The starting design was a 78-residue minibinder whose two helices lay against a phosphopantetheine-binding protein from Rhizobium.

Target sequence: PEGEAYARRSYEAPQGEVEQALAAIWTELLGLEQVSRHDHFFELGGHSLLAMRLLSRLKDEIVFSIELSTIFKNPTLSDLARELIIIFLSKNINQRKTPSVDLVSEE

Starting design: SLEEEIRRLRRRLEEMQEVMKKMREEYIRVKRALEADPGDERLARKEERLFRELERYVVRYIRVRKRLEAVEAELAAN

A model of the two together, with the target as the first chain:
Amino acid sequence: PEGEAYARRSYEAPQGEVEQALAAIWTELLGLEQVSRHDHFFELGGHSLLAMRLLSRLKDEIVFSIELSTIFKNPTLSDLARELIIIFLSKNINQRKTPSVDLVSEE
Amino acid sequence: SLEEEIRRLRRRLEEMQEVMKKMREEYIRVKRALEADPGDERLARKEERLFRELERYVVRYIRVRKRLEAVEAELAAN
């Protein structure tokens, strides 16, 4: 029964720019035409090599890297997108508390 | 000048970081309240609304940061 797992979940389109961007990457990597925000990366045929390629694509697009474990801990599209935002904030709020340091420059 | 643009963008990013900090603090407070009372539909809707606002702001921040990186690269090439 090919549709048994998918018959239990309604399709819902990605919501918000981060889910939409992530969905574009997932469809490319997994060879799909579309993904629901509730779809699970590994249930759609993802595996460790594809997860590493996802990391590479994310690093290129959002200018920070995440750990592979993040994908395994947050494998649905919506959960991963949400976690990416949380991680981004953690890295960018704490790093940017100091004032600009270009007070004296000889360059 | 490129230097003036860089200073403006850096100042804007600092201001946006303070806004994101306050938005994140509010989001965390609501998320914790929802975890303590998971059936509260008003809290669930508020959590979702705050997260969407935060997401939109983060996307905007990334756009400004990419602009700064482009201007910095242009200055370094000269």
């Amino acid at each position: 029964p090919e549709g048994e797992a998918y018959a239990r979940r309604s399709y819902e389109a990605p919501q918000g720019e981060v889910e939409q961007a992530l969905a574009a990457i997932w469809t490319e990597l997994l060879g799909l035409e579309q993904v629901s925000r509730h779809d699970h990366f590994f249930e759609l045929g993802g595996h460790s090599l594809l997860a590493m390629r996802l990391l590479s694509r994310l690093k290129d697009e959002i200018v920070f890297s995440i750990e592979l474990s993040t994908i395994f801990k947050n494998p649905t599209l919506s959960d991963l997108a949400r976690e990416l935002i949380i991680i981004f904030l953690s890295k960018n709020i704490n790093q940017r508390k100091t004032p600009s340091v270009d007070l004296v420059s000889e360059e | 000048s490129l230097e003036e643009e860089i200073r403006r963008l850096r100042r804007r990013l600092e201001e946006m970081q303070e806004v994101m900090k306050k938005m994140r603090e509010e989001y965390i407070r609501v998320k914790r309240a929802l975890e303590a009372d998971p059936g509260d539909e008003r809290l669930a809707r508020k959590e979702e609304r705050l997260f969407r606002e935060l997401e939109r702001y983060v996307v905007r921040y990334i756009r400004v940061r990419k602009r700064l990186e482009a201007v910095e690269a242009e200055l370094a090439a000269n």

All structures and outcomes described here were computed, and none was measured in the laboratory. At the centre of the interface, binder Met20, Arg24, Phe51, Leu54, Val58, Tyr61 and Ile62 covered a hydrophobic helical surface formed by target Ile85, Phe88, Leu89 and Ile93. Polar contacts ringed this core. Binder Tyr27 and Glu47 engaged target Arg82, binder Gln17 and Arg65 hydrogen-bonded to target Asn92, and binder Glu55 bonded to the backbone of target Val18. This design served as the first running best.

## Mutant 1

Q17H/V59A/K66F came out far behind the starting design in the prediction. Binder Phe66 lay against target Glu61 and Val63 but could not reproduce the lysine's hydrogen bond to the Glu61 backbone, and binder Tyr27 lost its bond to target Arg82. Since the binder's His17 and Ala59 still reached target Asn92 and Glu17, the missing bonds offered a plausible explanation.

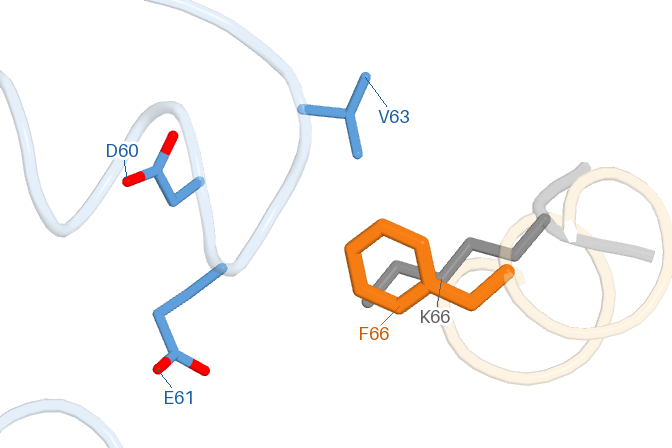
K66F beside target Asp60, Glu61 and Val63, with the old side chain gray, the new one orange and target residues blue. In every panel, a dashed line is a polar contact in that particular model; a bond that most other predictions lack is treated as absent in the text.

## Mutant 2

The predicted effect of E14D/Y27F/E47T was negative. Binder position 14 made no lasting contact, but the other substitutions both loosened the hold on target Arg82: Phe27 lacked the hydrogen-bonding hydroxyl, and Thr47 the charge for a salt bridge. The binder shifted, bringing its Met20 against target Phe88.

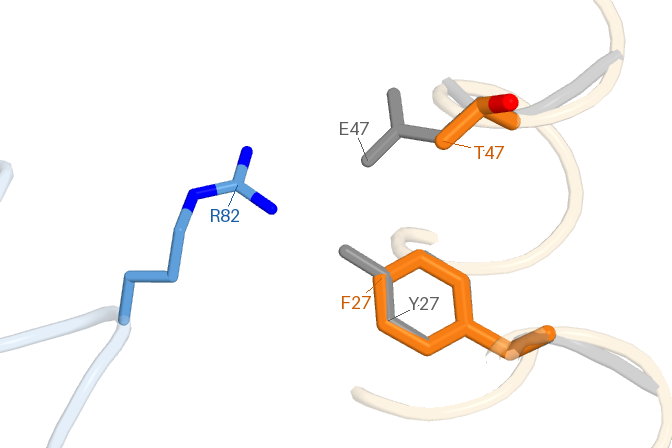
Y27F/E47T near target Arg82, with the old binder laid onto the new pose.

## Mutant 3

E14M/L54K/I62H was predicted to bind far worse, and the binder could not be placed reliably. Its Leu54 and Ile62 had covered target Leu89 and Phe88, so the likely cost was putting a charge and a polar ring against hydrophobic side chains.

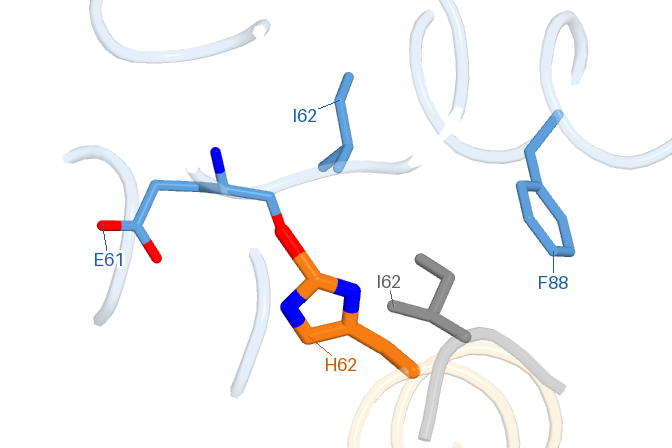
I62H with target Glu61, Ile62 and Phe88.

## Mutant 4

M20L/L54W/Y61Q scored far below the running best, leaving the binding geometry uncertain. Binder Met20 and Leu54 had shared target Leu89, while binder Tyr61 had rested on target Phe88. Tryptophan may have crowded the first site, and glutamine removed an aromatic surface from the second.

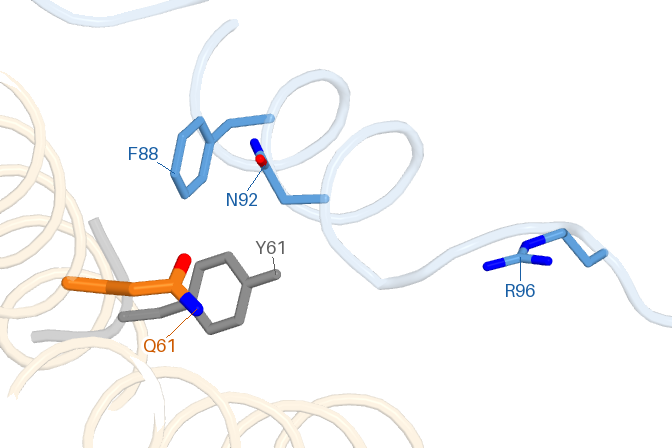
Y61Q with target Phe88, Asn92 and Arg96.

## Mutant 5

For F51Q/V59S/E69M, the predicted effect was strongly negative, and no dependable arrangement emerged. Binder Phe51 had lain across target Arg82 and Ile85, and binder Val59 against target Glu17, whereas binder Glu69 was peripheral. Replacing two nonpolar contacts with polar side chains probably mattered most.

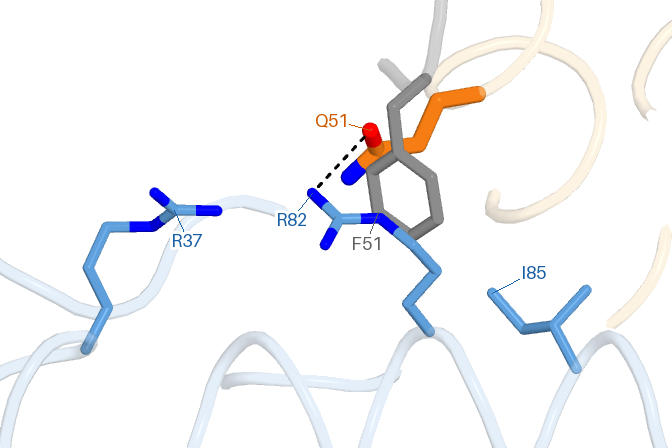
F51Q near target Arg37, Arg82 and Ile85.

## Mutant 6

R10E/Y27W/Y61F came out ahead in the prediction and became the running best. Binder Trp27 exchanged the tyrosine's hydrogen bond to target Arg82 for contact with target Ile86. Binder Phe61 stayed on target Phe88 without needing a hydroxyl, and binder Glu10 lay outside the interface. The larger indole ring may have helped by extending hydrophobic coverage, although its contribution was not isolated.

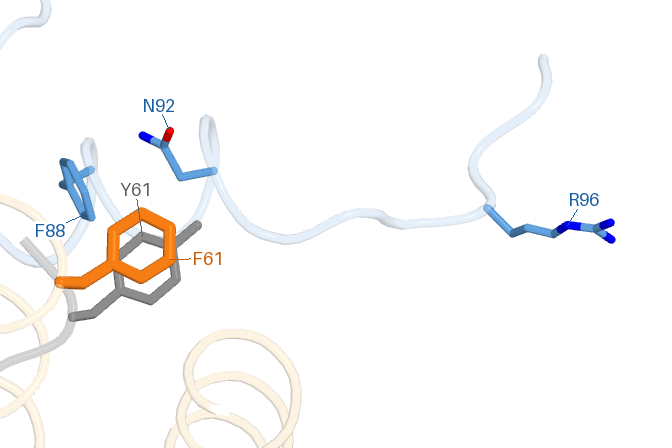
Y61F with target Phe88, Asn92 and Arg96.

## Mutant 7

M20S/F51N/V59R scored far below the new running best and gave no trustworthy placement. The binder side chains that had met target Leu89, Arg82, Ile85 and Glu17 all became polar or charged, which presumably left too little nonpolar surface to seat the helices.

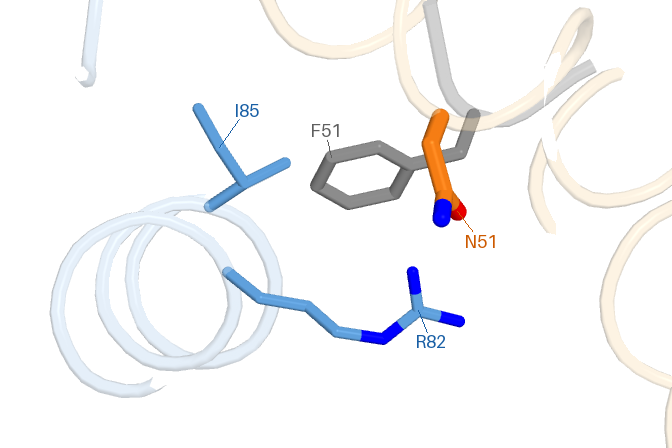
F51N near target Arg82 and Ile85, with the mutant laid onto the earlier design's pose.

## Mutant 8

E47S/R52Q/E55I/I62K was predicted to bind much worse, with its position on the target unresolved. The substitutions removed the carboxylates that had engaged target Arg82 and the Val18 backbone, and put a charge where binder Ile62 had touched target Ile62 and Phe88. Any relief of repulsion between binder Arg52 and target Arg37 was apparently insufficient.

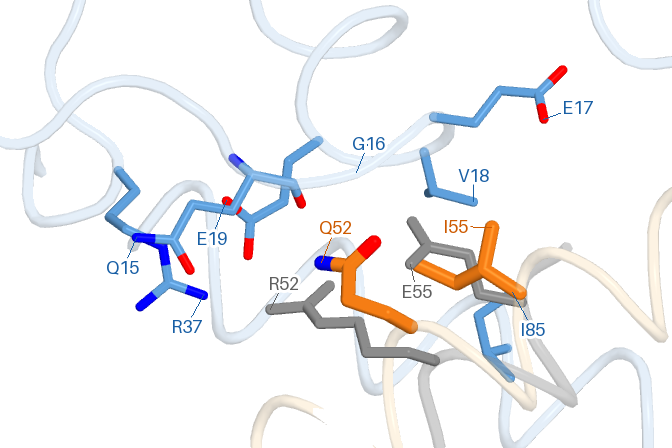
E55I/R52Q beside target Gln15 to Glu19, Arg37 and Ile85.

## Mutant 9

W27Y/E47N/I62A came out behind in the prediction. Binder Tyr27 did not reach target Ile86, and the small binder Ala62 kept target Phe88 but lost target Ile62. Binder Glu48 took over the salt bridge to target Arg82, which suggested that the cost lay more in thinner packing. The binder's Val58 also left target Ile85, and its Lys66 left target Glu61 and Val63.

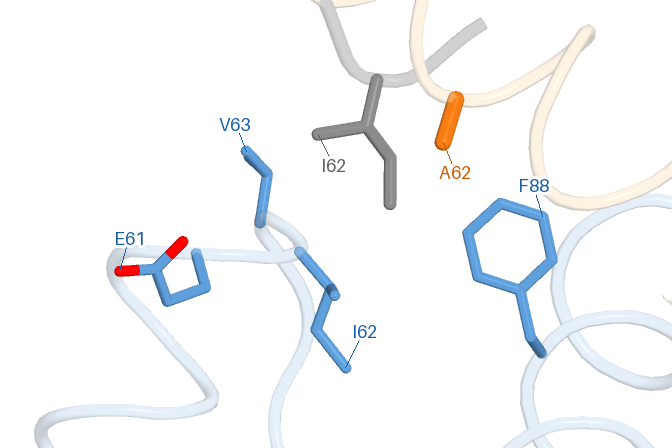
I62A among target Glu61, Ile62, Val63 and Phe88.

## Mutant 10

The predicted effect of K31Y/E55K/I62A was strongly negative, and the complex could not be modelled with confidence. Binder Glu55 had sat at the start of the target helix bearing Val18, where exposed backbone amides generally favor a negative hydrogen-bond acceptor. Lysine offered the opposite, probably compounding the loss of bulk at binder position 62.

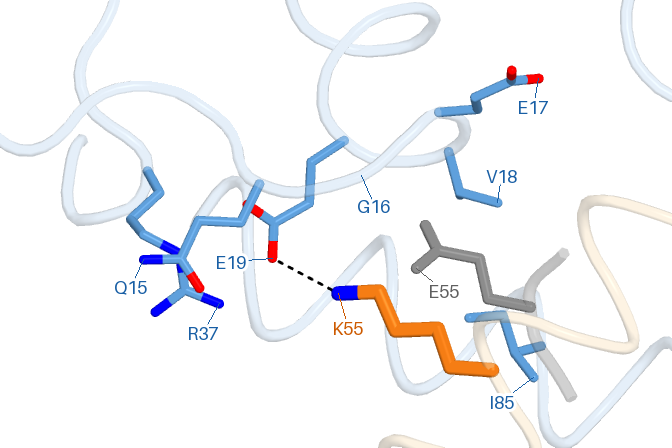
E55K beside target Gln15 to Glu19, Arg37 and Ile85.

## Mutant 11

W27Q/K31R/E55Y scored far below the running best. Binder Gln27 gave up target Ile86, and binder Arg31 made no lasting contact. Binder Tyr55, however, kept the glutamate's contacts, added target Glu17 and bonded to the backbone of target Glu19. The contacts alone did not explain so large a fall, though the lost negative charge may have contributed.

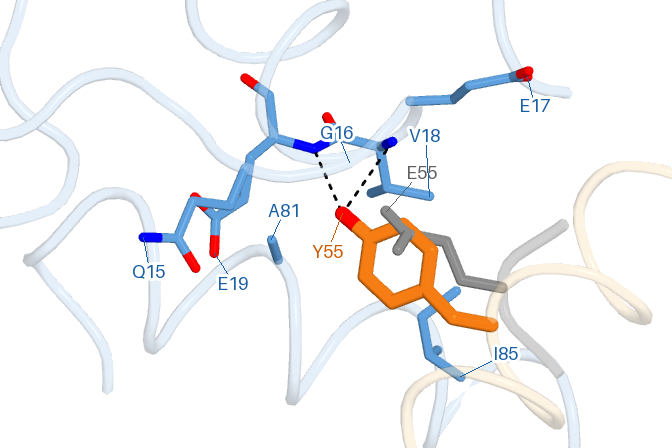
E55Y with target Gln15 to Glu19, Ala81 and Ile85.

## Mutant 12

A33R/E48R/F51M/R65A fell far behind in the prediction. Binder Met51 preserved the contacts with target Arg82 and Ile85, but binder Ala65 could not hydrogen-bond to target Asn92, and binder Val58 lost target Ile85. Neither new arginine engaged the target, although a positive charge at binder position 48 may have been unfavorable near target Arg82.

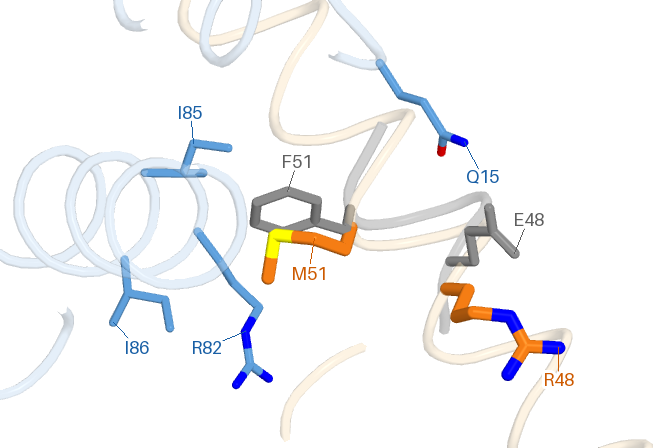
F51M/E48R near target Gln15, Arg82, Ile85 and Ile86.

## Mutant 13

Q17R/F51M/E53A/E55D was predicted to bind better, and all four substitutions were carried forward. The shorter binder Asp55 hydrogen-bonded to the backbones of both target Glu17 and Val18, consistent with a closer cap on that helix. Binder Arg17 kept the bond to the target Asn92 backbone and, along with binder Met20, gained contact with target Ile93. Binder Ala53 lay outside the interface. Binder Met51 again held the phenylalanine's contacts, which suggested that it had not by itself caused the previous mutant's fall.

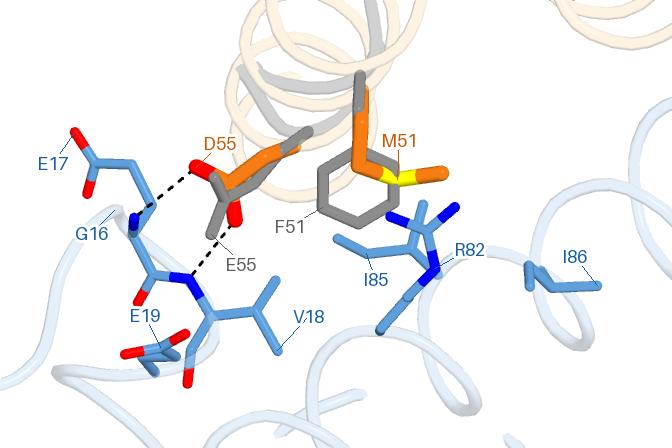
E55D/F51M with target Gly16 to Glu19, Arg82, Ile85 and Ile86.

## Mutant 14

R24L/I28R/L54M had a positive predicted effect and became the running best. Binder Leu24 retained target Leu89 and Ile93 while adding Ile86 and Ser90, and binder Arg28 hydrogen-bonded to that serine. The binder's Met54 and Met51 also reached target Ile86. Its Val58 moved from target Leu89 to Val18 and Ile85, and its Lys66 lost the bond to target Glu61. Fuller burial around target Ile86 plausibly outweighed the losses.

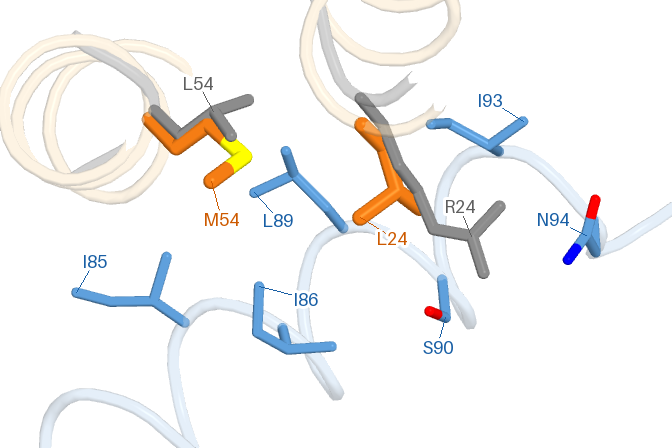
R24L/L54M against target Ile86, Leu89, Ser90 and Ile93.

## Mutant 15

M20I/R28S/D55V scored far below this running best. Binder Val55 touched only target Ile85, having no side-chain acceptor for the Glu17 and Val18 backbone. Binder Ser28 fell short of target Ser90, and binder Ile20 kept target Leu89 and Ile93 but lost Asn92. The loss of hydrogen bonds at two separate sites was the likeliest cause.

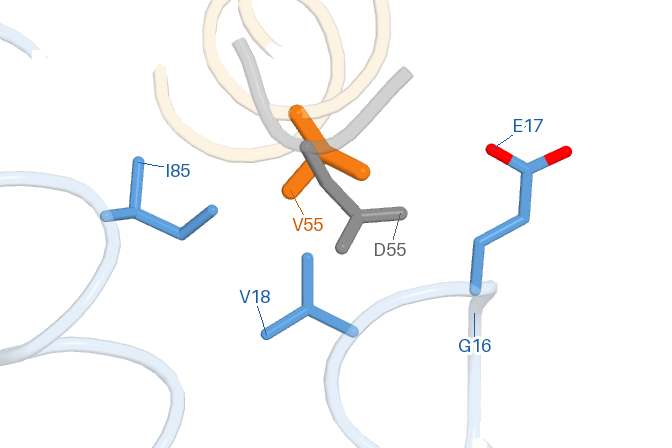
D55V beside target Gly16, Glu17, Val18 and Ile85.

## Mutant 16

E18P/W27Y/E47A/N78Q came out about level in the prediction and was not adopted. Binder Tyr27 now reached target Ile86, although the binder's Leu24 and Met54 slipped off it. Binder Ala47 gave up the salt bridge to target Arg82, which therefore seemed dispensable in this background. Binder positions 18 and 78 made no lasting contact, and even a helical proline brought no evident penalty.

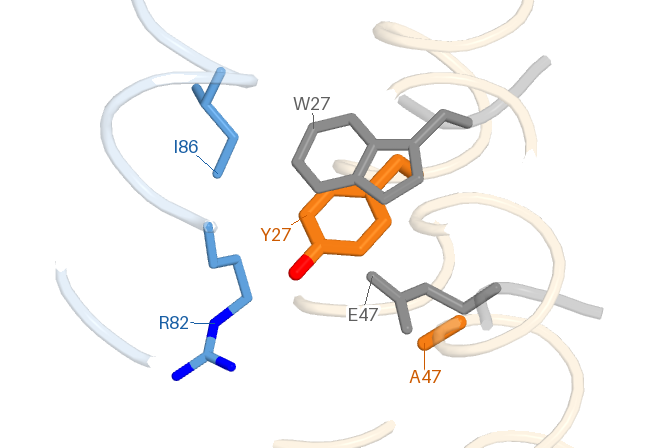
W27Y/E47A with target Arg82 and Ile86.

## Mutant 17

K21R/D55E/F61L was predicted to bind far worse. Yet binder Arg21 still touched target Ile93, binder Leu61 still met target Phe88 and Asn92, and binder Glu55 kept the backbone bonds. The binder's Val58 moved from target Val18 to Leu89, and its Arg65 left target Val63. These modest changes did not account for the size of the drop.

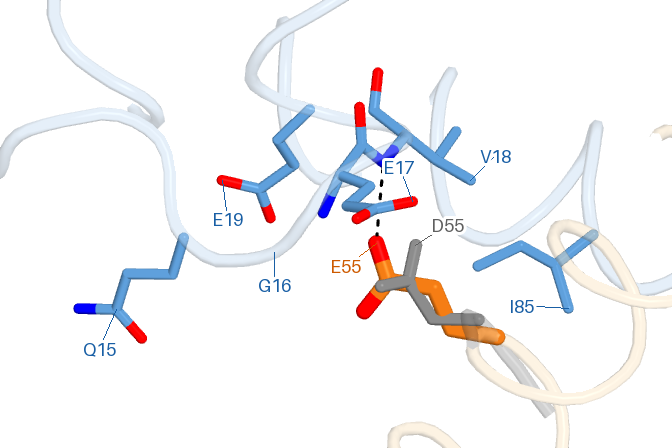
D55E beside target Gln15 to Glu19 and Ile85.

## The resulting design

The best design overall was mutant 14, which carried R10E/Q17R/R24L/Y27W/I28R/F51M/E53A/L54M/E55D/Y61F. It was predicted to bind far better than the starting design, with a confidently modelled interface.

Final sequence: SLEEEIRRLERRLEEMREVMKKMLEEWRRVKRALEADPGDERLARKEERLMRAMDRYVVRFIRVRKRLEAVEAELAAN

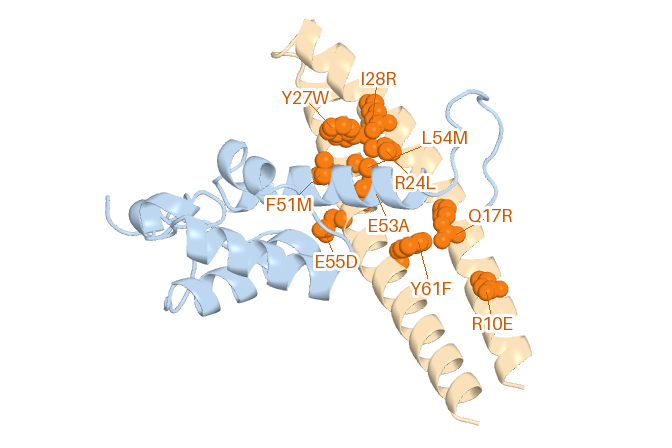
The final complex, with the target pale blue, the binder pale orange and side chains that differ from the start as orange spheres.

The predictions favored continuous nonpolar cover over the target helix from Ile85 to Ile93. The binder's Leu24, Trp27, Met51 and Met54 surrounded target Ile86, its Met20 and Leu24 covered target Leu89 and Ile93, and its Val58, Phe61 and Ile62 enclosed target Phe88. They also favored an acid at binder position 55, preferably aspartate, facing the backbone of target Glu17 and Val18. At the rim, the binder's long Arg17, Arg28 and Arg65 supplied hydrogen bonds to target Ser90 and Asn92, whereas the salt bridge from binder Glu47 appeared less important.

Because substitutions always came in groups, these preferences remained inferences. With that caution, the predictions argued against polar or charged residues at binder positions 20, 51, 54, 61 and 62, against great bulk at 54, against shortening 62 or 65 to alanine, and against any non-acidic residue at 55.